How can a small helical protein hold on to a surface that is greasy in the middle and charged around the edge? That is the problem posed by this face of ThiS, the small bacterial protein that carries sulfur for building thiamine. At the center of the site, the target's strands present L99, L100, I101 and P102 beside I120 and F122. Around them sit acidic residues, D97, E103, E118 and E124, along with exposed backbone that can hydrogen-bond. A binder needs nonpolar side chains for the center and polar or charged ones for the rim, each in a place that suits it.

The structures here are models, and every gain, loss or neutral result is a computed estimate, not a measurement.

Target, ThiS: MQIIWDSPLQMNSLTVGKDTIWHKGMKITDLLIELKETRPVVGVLINGIYVSRSNFDKTKVPDKAHVEFILWREGMSLRELVSYHKEEGYVCAATIDGLLIPENNFDQTTIPRDAVVEFITFVEGG

Starting binder, 65 residues: SREAMEKAVRAFFRRNDIEYVDDFFEGLTDRQLFMLYMFVKTDPKGFVRITQDRKEAREARERNQ

Here is the predicted structure of the unmutated complex.
Amino acid sequence: MQIIWDSPLQMNSLTVGKDTIWHKGMKITDLLIELKETRPVVGVLINGIYVSRSNFDKTKVPDKAHVEFILWREGMSLRELVSYHKEEGYVCAATIDGLLIPENNFDQTTIPRDAVVEFITFVEGG
Amino acid sequence: SREAMEKAVRAFFRRNDIEYVDDFFEGLTDRQLFMLYMFVKTDPKGFVRITQDRKEAREARERNQ
Repeated sequence: MQIIWDSPLQMNSLTVGKDTIWHKGMKITDLLIELKETRPVVGVLINGIYVSRSNFDKTKVPDKAHVEFILWREGMSLRELVSYHKEEGYVCAATIDGLLIPENNFDQTTIPRDAVVEFITFVEGG
Repeated sequence: SREAMEKAVRAFFRRNDIEYVDDFFEGLTDRQLFMLYMFVKTDPKGFVRITQDRKEAREARERNQ
């Protein structure tokens, strides 16, 4: 028996359809309710792709997706959060609740509780 | 040139009511500014959508204050 539900995540990650139930149309919001997660989640990685809090109710979770929850903590910096974004080298800026912040400020920029953080990325090769 | 790209991006931000920290452009390397310039040039609607979605979230938080 895995101890998945006594803490929202043993490793802050799970596979839907294996470690928890999945249904067609399940959104990230639905998943958080199913897991009874009450701690503040700043973002989610679905199969390694970052999804901000503002998209939790709009983003379908595929069956068998690997989901990683990024929990907020007091003093959490944009640098700490961007480290979960696997392509850090392509991030040039972020927004916190609509305010643009350049990448070189990430180390000294703390994320407020319940903030919406988006990353501005550009994929070379285009 | 860096100056021309910065001017273009500033104009785009003003045109679309995009907010940024006071020293935002000073915080960008030339490469980062180029990346940003190309983003707003090639996918302006995608850039606006990213910034506008956050506006709705901020307003909801302020109502919960």

The starting binder runs a loop (residues 18 to 28) along the target's L99 to P102 strand, pairing backbone to backbone with L100. Helix 2 lies over C92, I120 and F122, and helix 3 passes E118 and D97. Each round below tests one or more substitutions against the working design, the best version so far.

**Round 1: position 54**

What happens if a long, charged side chain on helix 3 is removed altogether, R54->G? In the starting design, R54 packs against the target's D97, G98, V116 and E118.

Result: the substitution is predicted to be advantageous, and it enters the working design. G54 only grazes D97 and G98, so contact is lost here, while the binder's R61 gains a side-chain hydrogen bond to the backbone of D114. A likely reason is that the small glycine relieves crowding, though the contacts alone don't prove it.

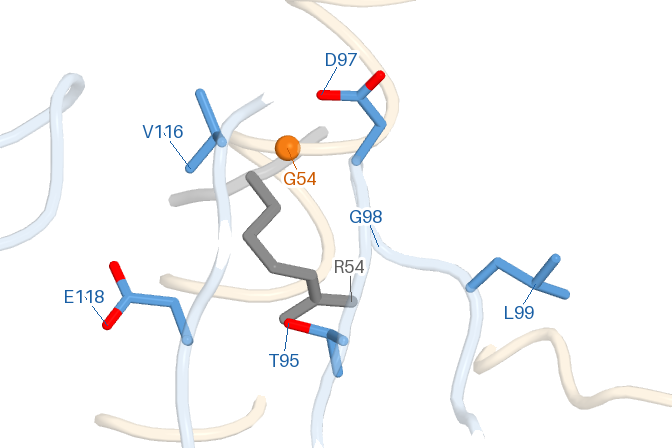
R54->G, with the old side chain in gray, the new residue in orange and target residues including D97, G98, V116 and E118 in blue. Each close-up shows one of several predicted models, with close polar atoms joined by dashes; the text goes by what most predictions agree on, which may be fewer bonds.

**Round 2: positions 51 and 54**

Can arginine return at position 54 if its helix neighbor changes too, T51->V + G54->R?

Result: a large predicted loss, so the working design stays as it was. R54 regains its packing on D97, V116 and E118 and even forms a salt bridge with E118, while V51 touches the target's T95 and G98 as lightly as T51 did. The extra contacts don't explain the drop. Bulk at position 54 may again be unwelcome, but the share due to T51->V is unknown.

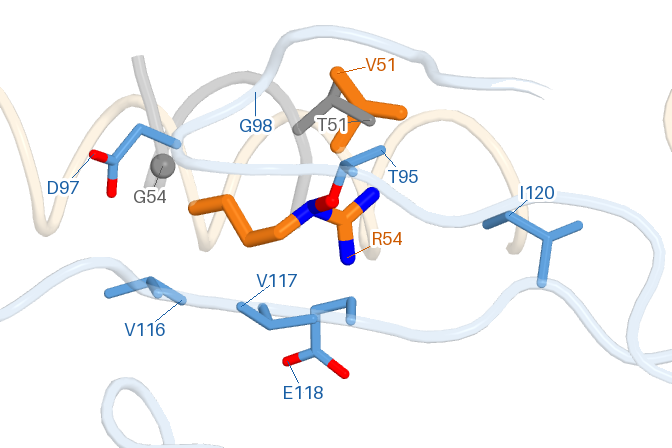
T51->V + G54->R, shown with target residues including T95, D97, G98 and E118.

**Round 3: positions 55 and 61**

Does the acidic corner of the target accept nonpolar side chains, K55->L + R61->M? K55 shares a backbone hydrogen bond with D97. R61 forms a salt bridge with D97 and reaches the backbone of D114.

Result: the pair is predicted to impair binding severely, and it is dropped. L55 merely brushes D97 and G98, and M61 turns to the target's R53, leaving both aspartates. The likeliest reason is the loss of positive charge beside acidic residues, though the two changes can't be separated here.

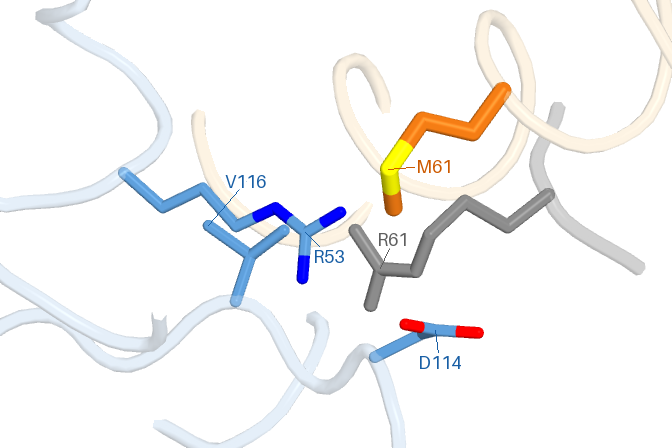
R61->M from the paired substitution, with the old binder laid onto the new pose, near the target's R53, D114 and V116.

**Round 4: positions 28 and 47**

How much does the greasy center depend on a large ring, L28->I + F47->G? L28 packs on P102, and F47 on L100 and I120.

Result: expected to reduce affinity by a wide margin, so neither change is kept. I28 still packs on P102, but G47 has no lasting contact with the target. Losing the nonpolar ring is the more obvious explanation, although the pair was tested only together.

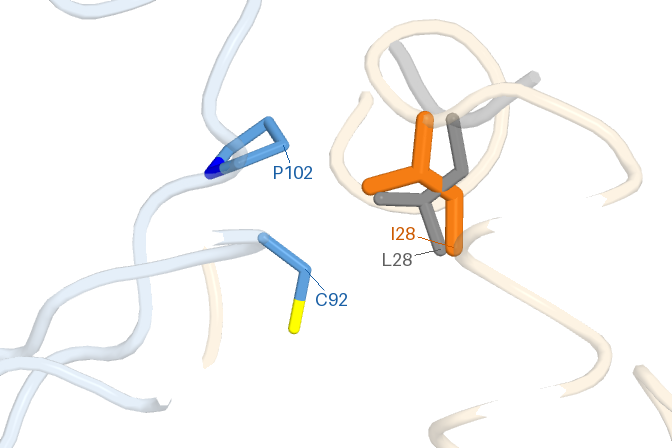
L28->I, shown with the target's C92 and P102.

**Round 5: position 35**

Would a positive charge on helix 2 be better than a flexible nonpolar chain, M35->R? M35 packs on the target's F122, with the acidic E124 close by.

Result: a plain predicted loss, and M35 remains. This is puzzling, because R35 still packs on F122 and adds a salt bridge with E124. The contacts do not account for the outcome.

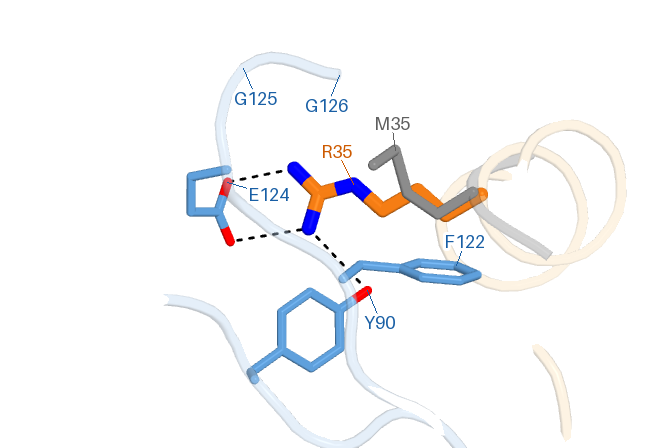
M35->R, shown with target residues including Y90, F122 and E124.

**Round 6: positions 28 and 55**

Can aromatic rings serve at two edges of the site, L28->F + K55->Y?

Result: the pair is predicted to be tolerated, with no clear change, and it is not carried forward. F28 gives up P102 for light contact with the target's C92 and A93, while the binder's V21 moves onto P102. Y55 loses the backbone hydrogen bond with D97. The replacement contact from V21 may help to balance the losses.

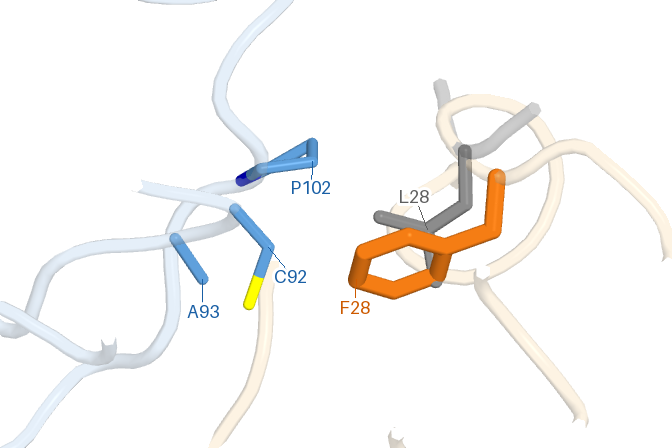
L28->F, shown with the target's C92, A93 and P102.

**Round 7: positions 27 and 54**

What if two glycines gain side chains, G27->R + G54->V?

Result: predicted to be strongly damaging, so both glycines stay. Yet contacts increase: R27 packs on P102 and N105 and hydrogen-bonds to N105, V54 packs on D97, G98, V116 and E118, and several helix 2 residues gain contacts as well. More contact is evidently not the same as a better predicted fit. Added bulk at one or both glycines is a plausible cause.

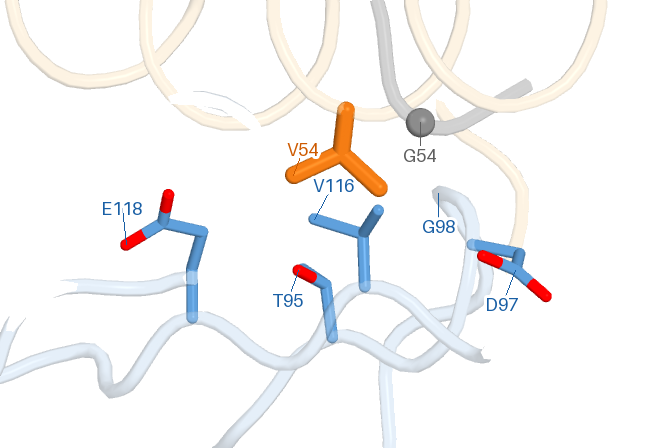
G54->V, shown with target residues including D97, G98, V116 and E118.

**Round 8: position 23**

Does it matter if an acidic loop residue grows slightly longer, D23->E? The charge is unchanged, and D23 hydrogen-bonds to the target's N105.

Result: a large predicted loss from a small edit, and D23 is retained. E23 has no lasting contact with the target, and V21 also loses its packing on I101. The longer side chain probably fails to place its acid group where N105 can use it.

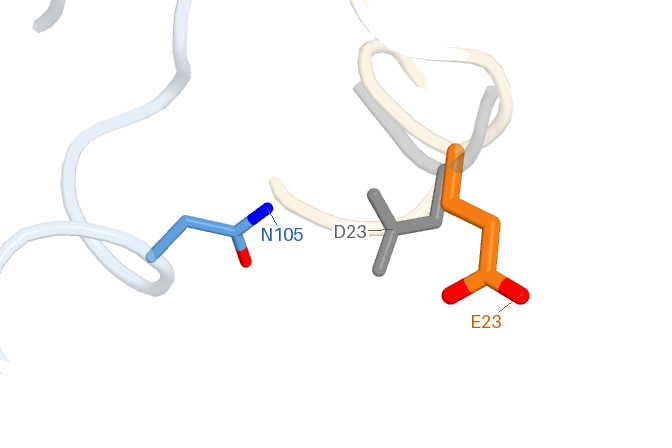
D23->E, shown with the target's N105.

**Round 9: positions 32 and 50**

Can the helices take more polar side chains where the target is mixed, Q32->N + I50->K? Q32 packs on C92, and I50 packs on E118.

Result: the pair is predicted to improve binding, and both substitutions join the working design. N32 packs on Y90 and C92 and hydrogen-bonds to E103. K50 packs on I120 and its side chain hydrogen-bonds to the backbone of F119. Polar groups probably suit this mixed surface, but the round does not show which change matters more.

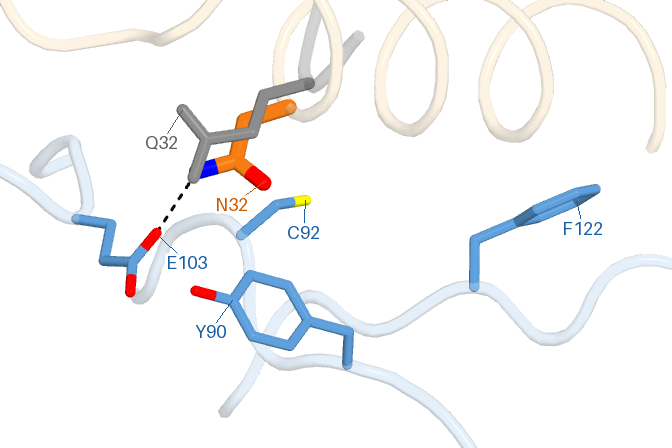
Q32->N, shown with the target's Y90, C92, E103 and F122.

**Round 10: position 21**

Will the central loop accept an acid in place of a nonpolar residue, V21->E? V21 packs on L99 and I101 and pairs through its backbone with L100.

Result: essentially neutral in the prediction, so V21 stays. E21 keeps all of those contacts and adds a hydrogen bond to N105. The preserved backbone pairing may explain why the swap is tolerated.

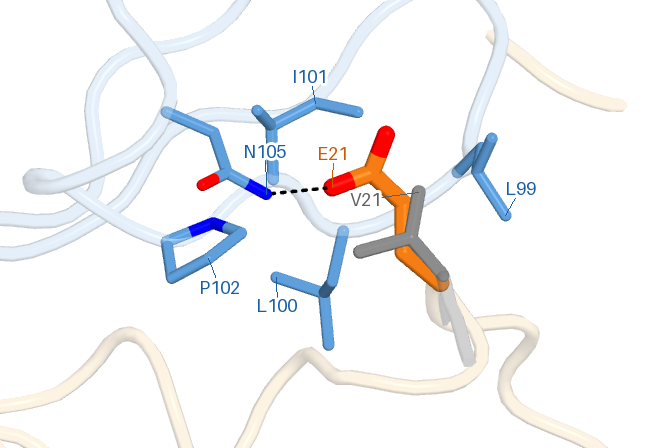
V21->E, shown with target residues including L99, L100, I101 and N105.

**Round 11: position 35**

If arginine was a poor choice at position 35 earlier, how does lysine fare in the newer working design, M35->K? M35 now packs on F122 and E124.

Result: tolerated, with no clear predicted change, and the working design is left alone. K35 packs on C92 and F122 and its side chain hydrogen-bonds to the backbone of G89. In exchange, N32 loses its packing on Y90 and its hydrogen bond to E103. Gains and losses may roughly cancel.

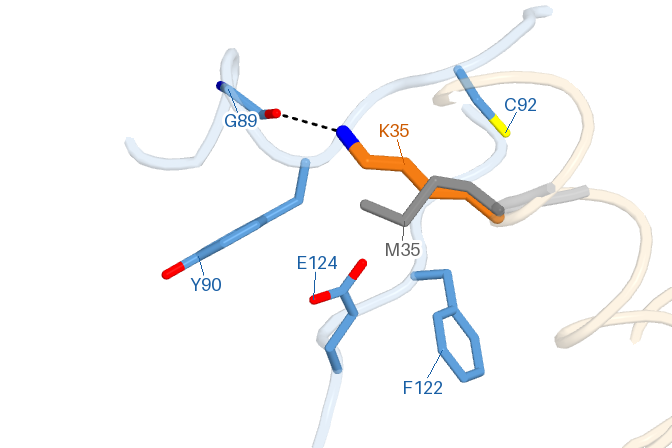
M35->K, shown with target residues including G89, C92, F122 and E124.

**Round 12: positions 35 and 55**

Does the same lysine do better with a new partner on helix 3, M35->K + K55->H?

Result: again no meaningful predicted difference, and neither change is adopted. K35 repeats its earlier contacts, and N32 its earlier losses. H55 packs on G98 and its side chain hydrogen-bonds to the backbone there. Since M35->K alone was also neutral, K55->H appears to add little either way.

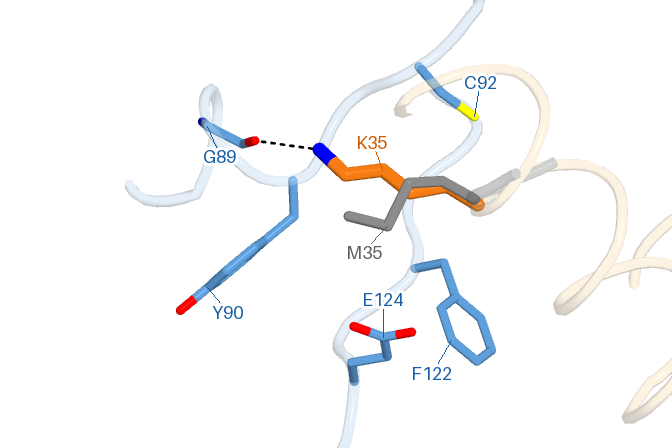
M35->K from the paired substitution, shown with target residues including G89, C92, F122 and E124.

**Round 13: positions 20 and 35**

Is arginine at position 35 worth another look alongside a loop change, Y20->L + M35->R?

Result: a predicted gain, and both substitutions enter the working design. L20 still packs on L100. R35 packs on Y90, C92 and F122 and forms a salt bridge with E124. Some neighbors shift: F47 gains T95, while F24 loses A93. Arginine's charge suits E124, but it had that salt bridge in Round 5 too, so Y20->L or the altered surroundings may be what makes the difference.

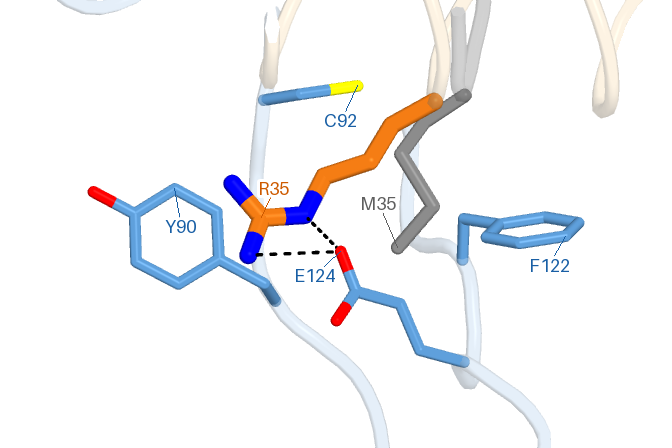
M35->R, shown with the target's Y90, C92, F122 and E124.

**Round 14: positions 24 and 47**

Can the two phenylalanines facing the greasy center be replaced, F24->M + F47->E? F24 packs on L100, I101 and P102, and F47 on T95, E118 and I120.

Result: expected to reduce affinity greatly, so both rings stay. The model offers no trustworthy placement for this variant, so its contacts can't be read. Putting a negative charge near E118 and nonpolar I120 is a reasonable suspect, but the effect of F24->M is not isolated.

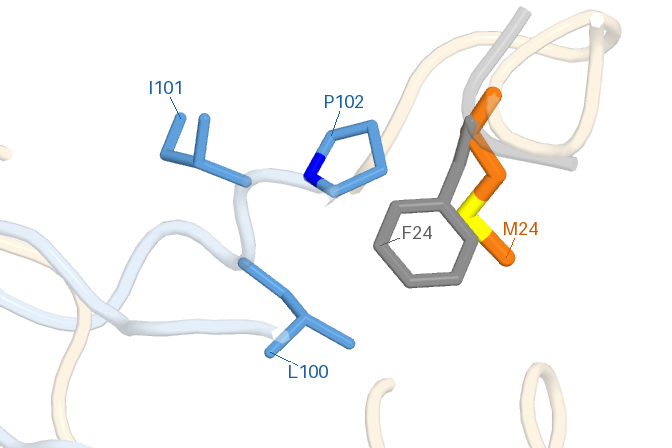
F24->M, with the variant laid onto the earlier design's pose, near the target's L100, I101 and P102.

**Round 15: positions 39 and 55**

Is a ring needed at position 39, and a positive charge at 55? The test is F39->L + K55->E.

Result: the prediction barely moves, and the working design is unchanged. L39 leaves I120 and packs on F122, while E55 skims D97 and G98 just as K55 did. L39 is still nonpolar, which may be enough here.

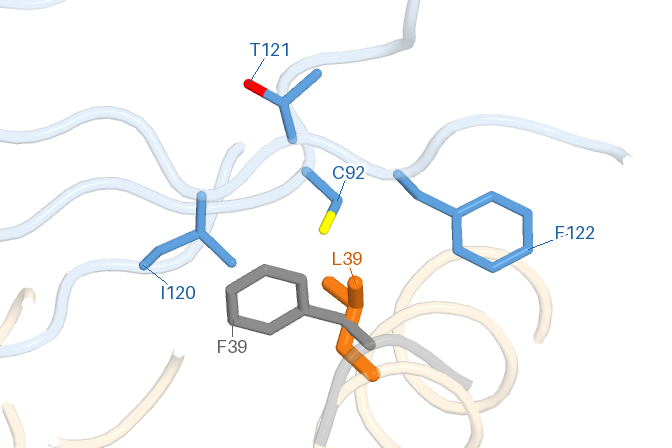
F39->L, shown with the target's C92, I120, T121 and F122.

**Round 16: positions 39 and 47**

What if both rings near I120 become arginines, F39->R + F47->R?

Result: a severe predicted loss, and the pair is rejected. Once more the model gives no reliable placement, so no new contacts can be described. Exchanging two nonpolar rings for charged chains probably weakens the greasy center, but this round can't say which exchange does the harm.

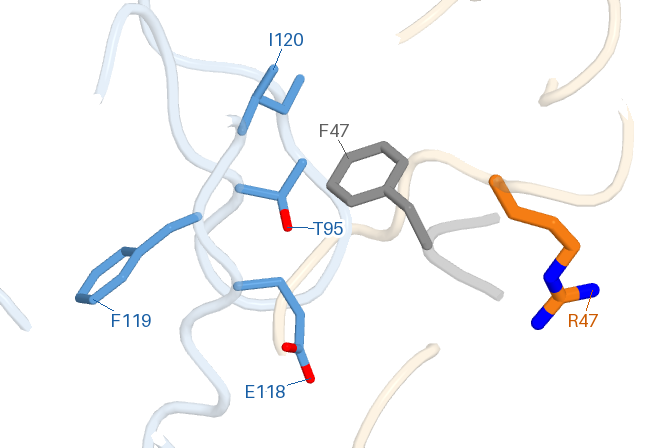
F47->R, with the variant laid onto the earlier design's pose, near the target's T95, E118, F119 and I120.

**Round 17: position 39**

And if position 39 alone takes a positive charge, F39->K?

Result: tolerated, with no clear predicted gain or loss, so F39 stays. K39 packs on T121 and its side chain hydrogen-bonds to the backbone there, replacing the packing on I120. That polar contact may compensate for the lost ring.

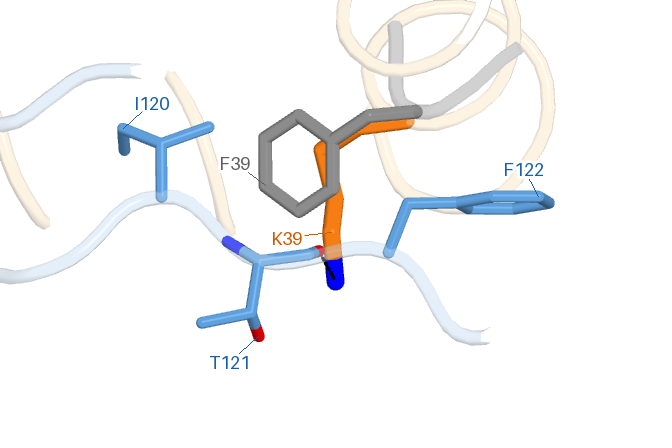
F39->K, shown with the target's I120, T121 and F122.

**The design that remains**

The best design overall is the one from Round 13. It carries R54->G, Q32->N, I50->K, Y20->L and M35->R, and is predicted to bind far better than the starting binder.

Final binder: SREAMEKAVRAFFRRNDIELVDDFFEGLTDRNLFRLYMFVKTDPKGFVRKTQDGKEAREARERNQ

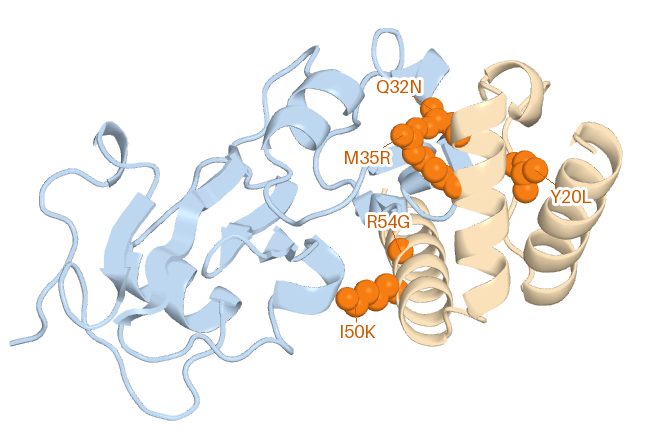
The whole final complex, with the target in pale blue, the binder in pale orange and the side chains that differ from the start as orange spheres.

**What this target asks for**

The predictions favor a nonpolar center. F24 and F47 cover the stretch from L100 to P102 and the area around I120, and every variant that replaced F47, with glycine, glutamate or arginine, fell sharply, though always with a partner change. Position 39 is more forgiving: lysine is tolerated there, and so is leucine when paired with K55->E. In the loop, the backbone pairing with L100 persists even when V21 becomes glutamate, and D23 should keep its exact length to reach N105.

At the rim, the predictions favor side chains that match the target's acids. R61 faces D97 and D114, and the one variant that removed it did badly, though K55 changed as well. R35 can pair with E124, but its benefit appears to depend on the rest of the design. N32 and K50 arrived together and are best regarded as a pair. Position 55 accepts several side chains with little predicted effect.

Avoid bulk at position 54, where glycine is favored over arginine and the valine variant also did poorly, and be cautious about adding it at G27, which was tested only alongside that valine. Above all, don't judge a substitution by counting its contacts: several changes here added contacts and were still predicted to bind worse.